Mutating a minibinder against Faecalibacterium prausnitzii lysozyme

The target is lysozyme from Faecalibacterium prausnitzii, possibly a single domain of it.

Target sequence: MSSLLDLANSEFEYEGQASYDRKQNLLQQLRLLTSTRKGSVPLDRDLGLDFSFVDRPIGVVRSLYAAQITEAISKYIPSLKIVEIKWSGGADGHFYPRVVVSDAG

Starting minibinder: QRFREMFKKEAGMTDKEIEILVRVFKRYKSKRTVRIILSQLPDVKISKKEFEEILQEILEWVNNQ

Modelled complex:
């Protein structure tokens, strides 16, 4: 049962030398991208993530999340690439992704 | 392909879920991307050697597409 995963509240870490303002802008874009349900923006139905698989086994959910965020970042924030995806437990008993990104080069 | 059977039988993925992963592998053709996605399968009991073999198999397959 993977209902313990909270994909909409993903955390982000940026590995790079961006200015404070650019880093904050990138983090805001990442948060918007992962907190938006795909299809909910009428003029951009591809924006966001598909959460229909959250009831699948945990390894399946993690793998599909990784695939989706790779596509989303490549499409909407192409200056970034994913370095690593970690998973952390919170006080509420849910697990949250922590996505490490860097400049795509 | 051996990696598809691993996803289906070891990870419990449906054919539709596997095709989602395969689409990403083909589009980006990136060792980093494939490794990140494969490393998300915590319930698959494979050795480090087997992991690297599957990773290489996917990359070889992708590069022939």
């Amino acid at each position: 049962m993977s209902s313990l995963l909270d994909l909409a509240n993903s955390e982000f870490e940026y590995e790079g030398q961006a200015s404070y303002d650019r880093k904050q802008n990138l983090l805001q874009q990442l948060r918007l991208l992962t907190s938006t349900r795909k299809g909910s923006v009428p003029l951009d139905r591809d924006l966001g993530l598909d959460f229909s698989f959250v009831d699948r086994p945990i390894g399946v959910v993690r793998s599909l999340y990784a695939a989706q965020i790779t596509e989303a970042i490549s499409k909407y924030i192409p200056s970034l690439k994913i370095v690593e995806i970690k998973w952390s437990g919170g006080a509420d008993g849910h697990f949250y992704p922590r996505v490490v990104v860097s400049d795509a080069g | 392909q051996r990696f598809r059977e691993m996803f289906k039988k070891e990870a419990g993925m449906t054919d539709k879920e596997i095709e989602i992963l395969v689409r990403v592998f083909k589009r980006y053709k990136s060792k980093r991307t494939v490794r990140i996605i494969l490393s998300q399968l915590p319930d698959v009991k494979i050795s480090k050697k087997e992991f690297e073999e599957i990773l290489q198999e996917i990359l070889e397959w992708v590069n022939n597409q």

All structures here are computed, and every effect on binding is a prediction that has not been checked by experiment.

Q: Binder Ile37, in helix 3, rests against the target's Ala66 and Ala67. What does the mutation Ile37Tyr do?

A: The variant is far less likely to bind, by the model, and no reliable complex emerges. The two alanines offer a small nonpolar patch on a target helix, which probably suits isoleucine better than a long ring with a polar tip.

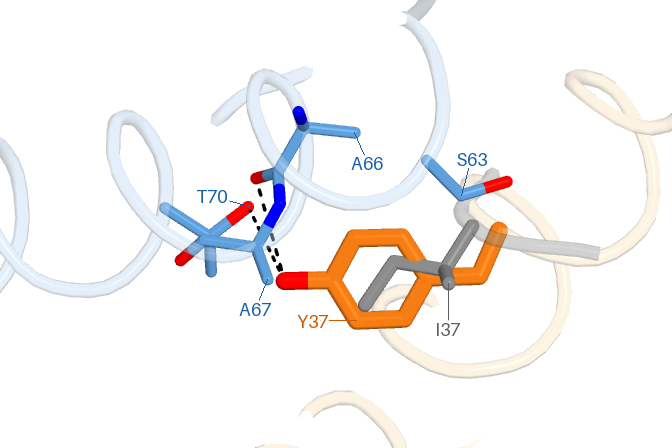
Ile37Tyr beside target Ser63, Ala66, Ala67 and Thr70, with the old side chain gray, the new one orange and target residues blue. The close-ups each come from a single predicted structure, whose polar contacts are dashed; the text goes by what most predictions agree on, which may be fewer bonds.

Q: Also in helix 3, binder Arg32 touches target Lys81, placing two positive charges close together. How does Arg32Tyr fare?

A: It is predicted to be deleterious. Tyr32 makes no lasting contact with the target. Removing a like charge is evidently not enough to help here, though the contacts leave the cause of the decline uncertain.

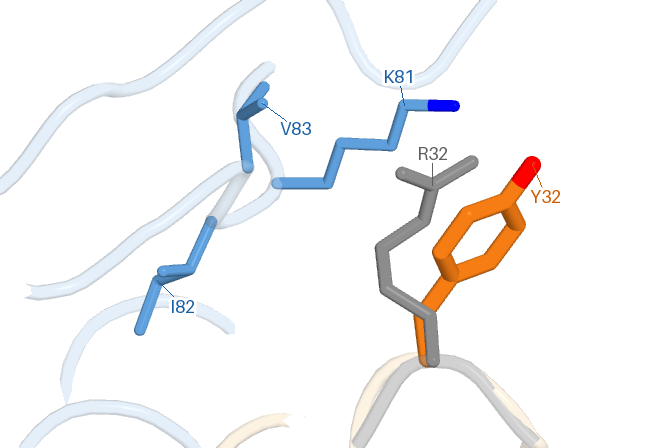
Arg32Tyr near target Lys81, Ile82 and Val83.

Q: Binder Gly12, in a loop, hydrogen-bonds through its backbone to target Arg56. Glu17, in binder helix 2, forms a salt bridge with that arginine and touches target Val60 and Leu64. What happens with Gly12Lys and Glu17Lys together?

A: The model makes binding far less likely and cannot place the binder with confidence. Two new positive charges could repel Arg56, and losing glycine could strain the loop, but the trial does not separate these effects.

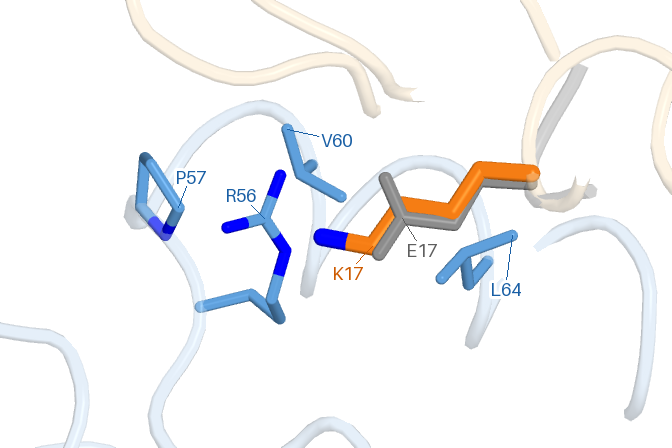
Glu17Lys, overlaid on the parent's pose, with target Arg56, Pro57, Val60 and Leu64.

Q: Leu21, in binder helix 2, lies against target Ser63 and Leu64. Gln40, in binder helix 3, touches target Arg62 and Ser63 and hydrogen-bonds to Trp87. What comes of Leu21Tyr with Gln40Lys?

A: The pair is predicted to be strongly deleterious, leaving no convincing bound arrangement. Tyrosine may crowd the target helix, while lysine cannot accept a hydrogen bond from Trp87 and brings positive charge toward Arg62. Either could be responsible.

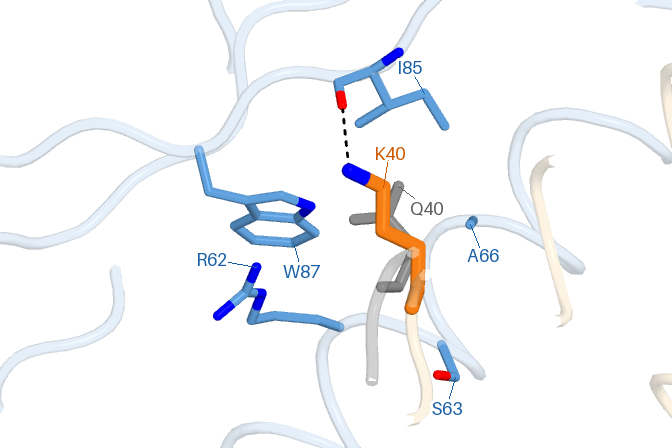
Gln40Lys among target Arg62, Ser63, Ala66, Ile85 and Trp87.

Q: Binder Ile37 covers target Ala66 and Ala67. What if Ile37Ala shortens it?

A: Binding becomes far less likely in the model, which finds no dependable pose. Alanine probably leaves a gap between the helices. Taken with the tyrosine result, this suggests a need for a nonpolar side chain of medium size.

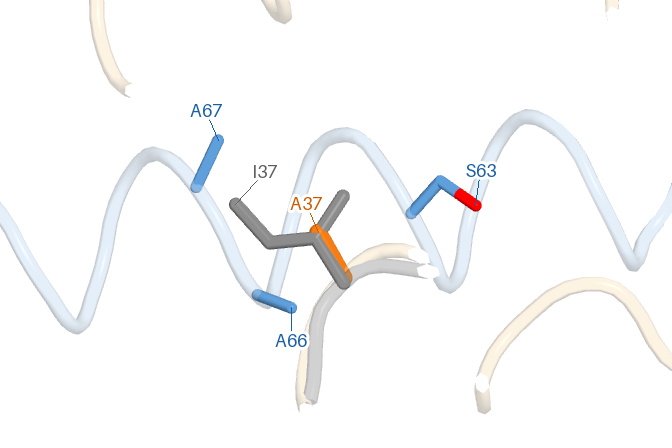
Ile37Ala opposite target Ser63, Ala66 and Ala67.

Q: Thr14, in a binder loop, only grazes target Arg56, while Ile36, in binder helix 3, contacts the target's strand residues Ile82 and Ile85. What is the effect of Thr14Tyr plus Ile36Leu?

A: The combination is predicted to be beneficial, and this variant replaces the starting design as the parent sequence. Tyr14 lies against Arg56 and hydrogen-bonds to it. Leu36 keeps both isoleucine contacts and adds target Glu84. An aromatic ring is a natural partner for arginine's flat charged group, and leucine's branching may fit the strand better, so the gain could come from either or both.

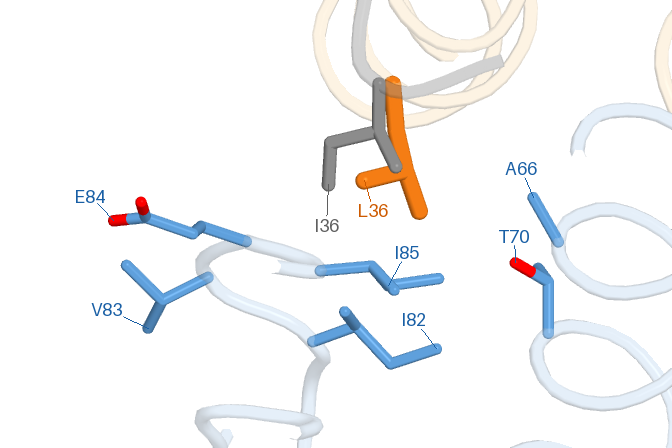
Ile36Leu with target Ala66, Thr70 and Ile82 through Ile85.

Q: In this parent sequence, binder Glu17 pairs with target Arg56 and leans on Leu64. How does Glu17Ala compare?

A: By the model, it is far less likely to bind, and its placement becomes uncertain. This single mutation isolates the importance of Glu17. Alanine has neither its charge nor its reach, and the new Tyr14 apparently cannot compensate.

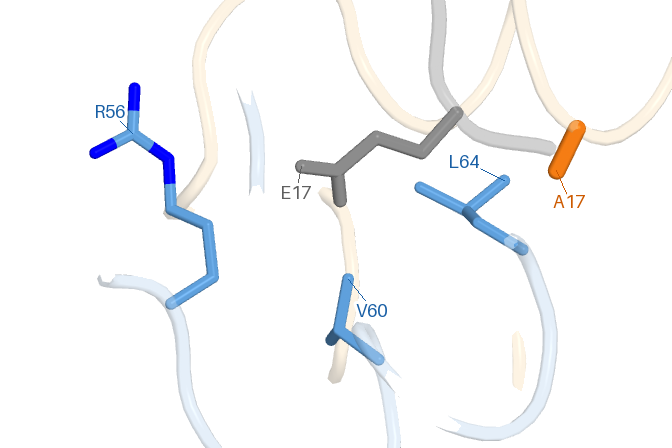
Glu17Ala near target Arg56, Val60 and Leu64.

Q: Binder Pro42, in the loop after helix 3, touches target Gly59 and Arg62. What does Pro42Asp bring?

A: The variant is more likely to bind, by the model, so Asp42 joins Tyr14 and Leu36 in the parent sequence. The aspartate forms a salt bridge with Arg62. Complementing that positive charge seems to be worth more than the packing that proline supplies.

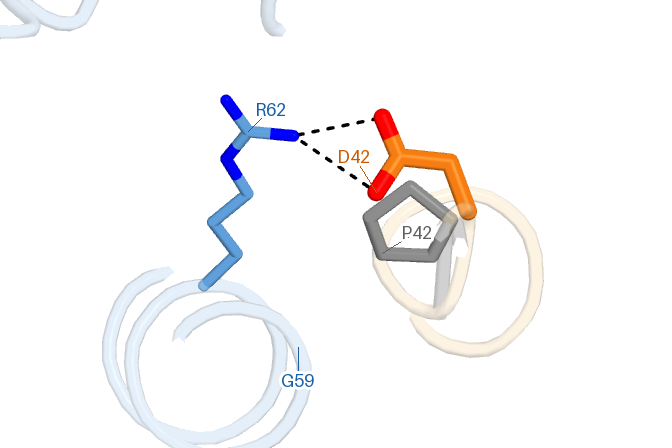
Pro42Asp beside target Gly59 and Arg62.

Q: Binder Gln40 now contacts target Arg62, Ser63 and Ala66 and hydrogen-bonds to Trp87. The next binder residue, Leu41 in the loop, sits on target Gly59. How do Gln40Leu and Leu41Tyr turn out?

A: They are predicted to be strongly deleterious and are not kept. Leu40 retains only the Arg62 contact. Tyr41 touches Gly59 and Ser63, and binder Ile37 also reaches Ser63. The lost hydrogen bond to Trp87 is a plausible cause, although the bulkier tyrosine may contribute.

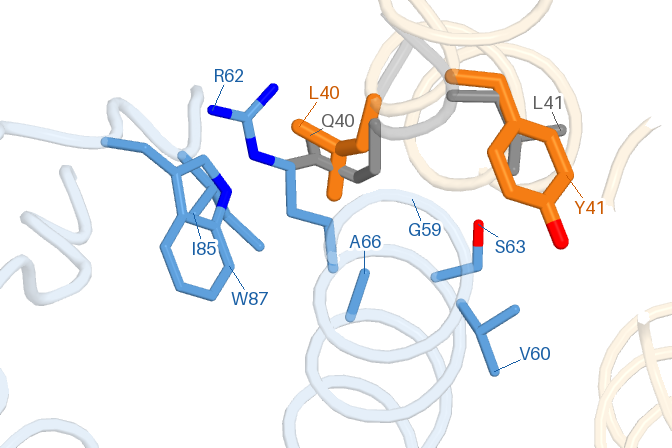
Gln40Leu and Leu41Tyr with target Gly59, Arg62, Ser63, Ala66 and Trp87.

Q: Binder Glu17 bridges to target Arg56, binder Leu21 touches target Ser63, and both meet target Leu64. What follows from Glu17Ile with Leu21Ser?

A: The model rates this variant far less likely to bind and yields no trustworthy complex. Isoleucine cannot form the salt bridge, and serine offers Leu64 little nonpolar surface. Given the Glu17Ala result, losing the glutamate might be enough to explain it.

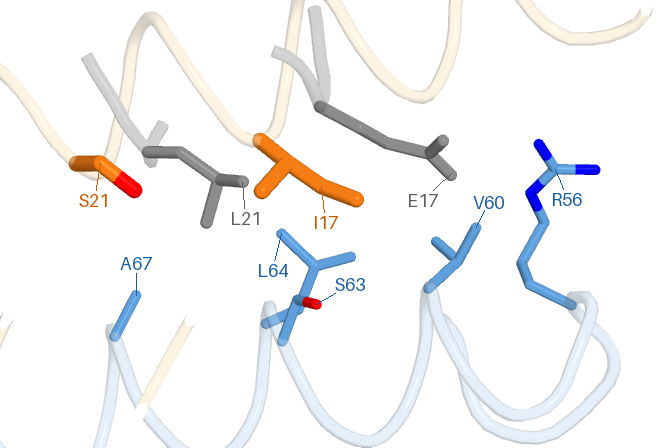
Glu17Ile and Leu21Ser, overlaid on the parent's pose, with target Arg56, Val60, Ser63, Leu64 and Ala67.

Q: Binder Leu21 contacts target Ser63 and Leu64. Farther along helix 2, binder Tyr28 covers target Thr70, Glu71 and Ser74, hydrogen-bonding to the serine. What about Leu21Val with Tyr28Leu?

A: The pair is predicted to be about neutral, and the parent sequence stays. Val21 only brushes target Leu64 and Ala67, Leu28 keeps Thr70, and binder Thr33 gains a contact with Thr70. Smaller nonpolar residues seem tolerable here, at least together, and the hydrogen bond to Ser74 looks dispensable.

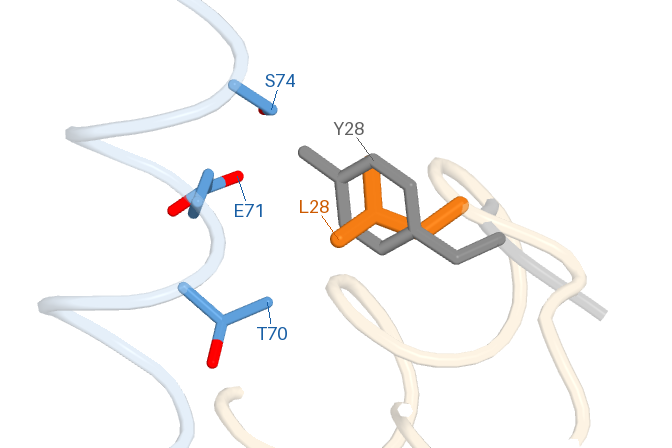
Tyr28Leu facing target Thr70, Glu71 and Ser74.

Q: Binder Leu21 meets target Ser63 and Leu64, and binder Ile37 meets Ala66 and Ala67 on the same target helix. How does Leu21Met combine with Ile37Trp?

A: The prediction is strongly deleterious, with no well-defined binding pose. Tryptophan is probably too large for the space over the alanines. Flexible methionine is the milder substitution, but its own effect is unknown.

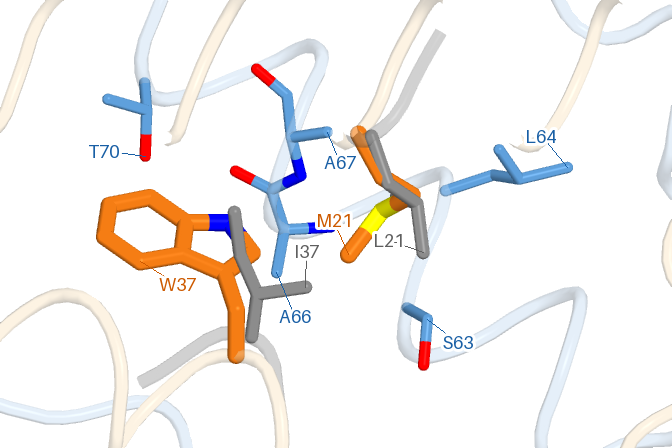
Ile37Trp and Leu21Met along target Ser63, Leu64, Ala66, Ala67 and Thr70.

Q: Arg23, in binder helix 2, forms a salt bridge with target Glu71. What if Arg23Lys accompanies Ile37Trp, at the site over target Ala66 and Ala67?

A: Again the variant is far less likely to bind, by the model, and cannot be placed reliably. Lysine preserves the positive charge, so suspicion falls on the tryptophan shared with the previous trial, though neither trial tests it alone.

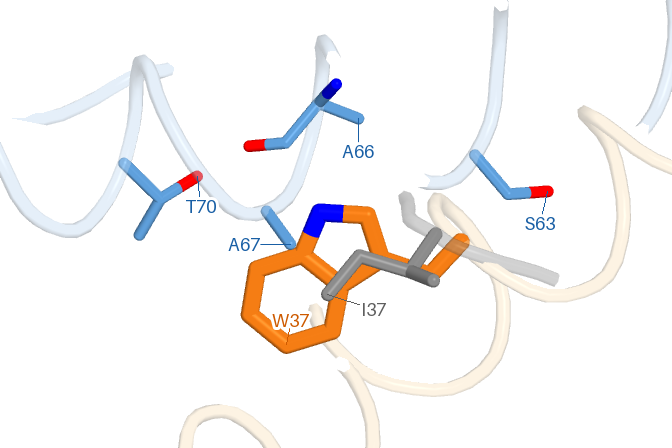
Ile37Trp opposite target Ser63, Ala66, Ala67 and Thr70.

Q: Binder Arg32 sits against target Lys81, and binder Leu36 against target Ile82, Glu84 and Ile85. What results from Arg32Glu and Leu36Pro?

A: Together they are predicted to be deleterious. Glu32 makes only a glancing contact with Lys81, without a salt bridge, and Pro36 just skims target Val83. Binder Gln40 leaves target Ala66 to touch Ile85 and hydrogen-bond to its backbone. Proline gives up the strand packing and may distort helix 3, which could mask any effect of the charge reversal.

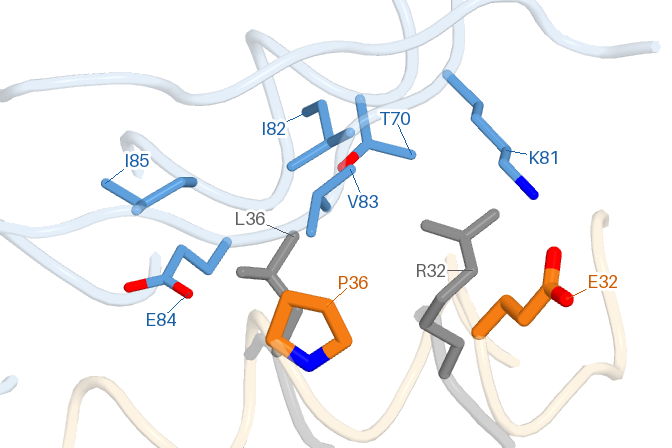
Leu36Pro and Arg32Glu with target Thr70 and Lys81 through Ile85.

Q: What if Arg32Asn alone replaces the binder arginine that touches target Lys81?

A: The variant is about as likely to bind as the parent sequence, by the model, and is not adopted. Asn32 has no persistent partner on the target, so the Lys81 contact appears to add little overall. Tyrosine also loses that contact, which suggests its poorer result has another cause.

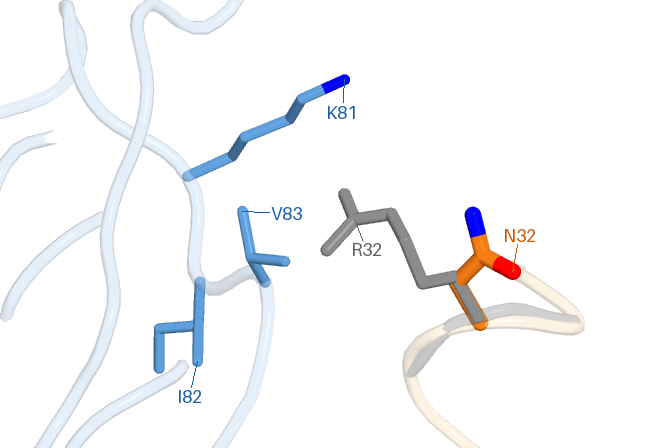
Arg32Asn near target Lys81, Ile82 and Val83.

Q: Val24, in binder helix 2, nestles against target Ala67 and Glu71, while binder Arg32 contacts target Lys81. How do Val24Phe and Arg32Ile fare?

A: This pair is predicted to be strongly deleterious. Phe24 contacts target Ala67 and Thr70, and Ile32 scarcely reaches target Ile82. Binder Arg23 loses its salt bridge to Glu71, and binder Tyr28 loses touch with Thr70. The large ring may push its neighbors off the target helix, though a cost from Ile32 cannot be excluded.

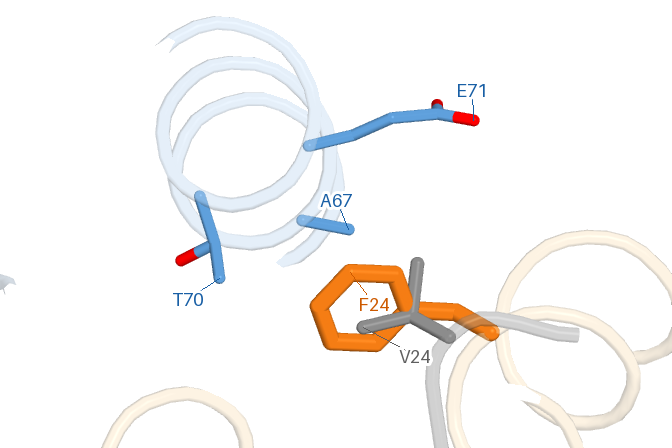
Val24Phe against target Ala67, Thr70 and Glu71.

Q: Binder Glu17 pairs with target Arg56 and touches Leu64. What does Glu17Met, of similar length but uncharged, do?

A: It makes binding far less likely, by the model. The binder shifts, bringing Met17 onto target Ser63, Leu64 and Ala67. Binder Met6 and Phe7 reach target Val60, and binder Glu10 forms a salt bridge with Arg56, while binder Gly12 and Tyr14 lose their hold on that arginine. Length alone apparently cannot replace the negative charge at position 17.

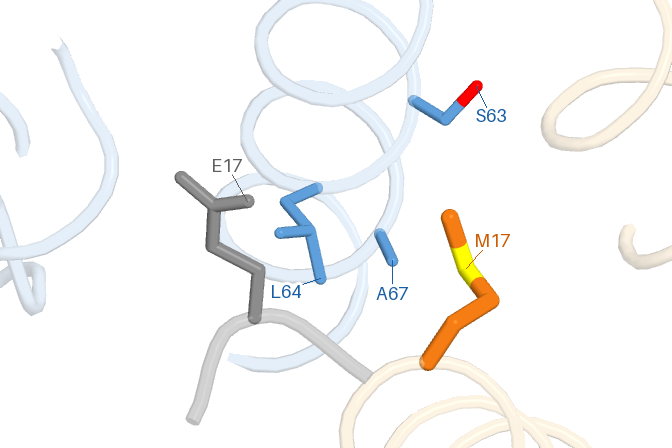
Glu17Met, with the parent binder overlaid on the variant's pose, beside target Ser63, Leu64 and Ala67.

The best design overall carries Thr14Tyr, Ile36Leu and Pro42Asp. By the model, it is far more likely to bind than the starting design, and its interface is predicted with confidence.

Final sequence: QRFREMFKKEAGMYDKEIEILVRVFKRYKSKRTVRLILSQLDDVKISKKEFEEILQEILEWVNNQ

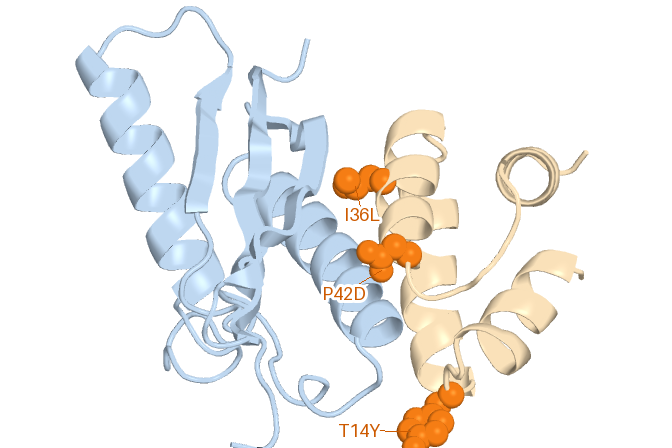
The whole final complex, with the target pale blue, the binder pale orange and side chains that differ from the start as orange spheres.

Against this target, the predictions favor acidic partners for two arginines: binder Glu17 for target Arg56, and binder Asp42 for target Arg62. Every variant lacking Glu17 is predicted to be far worse. The binder's Gly12 backbone and Tyr14 side chain add hydrogen bonds to Arg56.

They also favor aliphatic side chains of fitting size: binder Ile37 over target Ala66 and Ala67, and probably binder Val24 on the same helix and Leu36 on the target strand. Binder Gln40, which hydrogen-bonds to target Trp87, and binder Arg23, which pairs with target Glu71, look worth keeping, though that evidence comes from paired mutations. Binder positions 21 and 28 together accept smaller nonpolar residues, and position 32 accepts asparagine.

On the binder, the predictions argue against removing or reversing the charge at 17, and against alanine or aromatic rings at 37. Less certainly, they disfavor a large ring at 24, proline at 36, and side chains at 40 that cannot accept a hydrogen bond.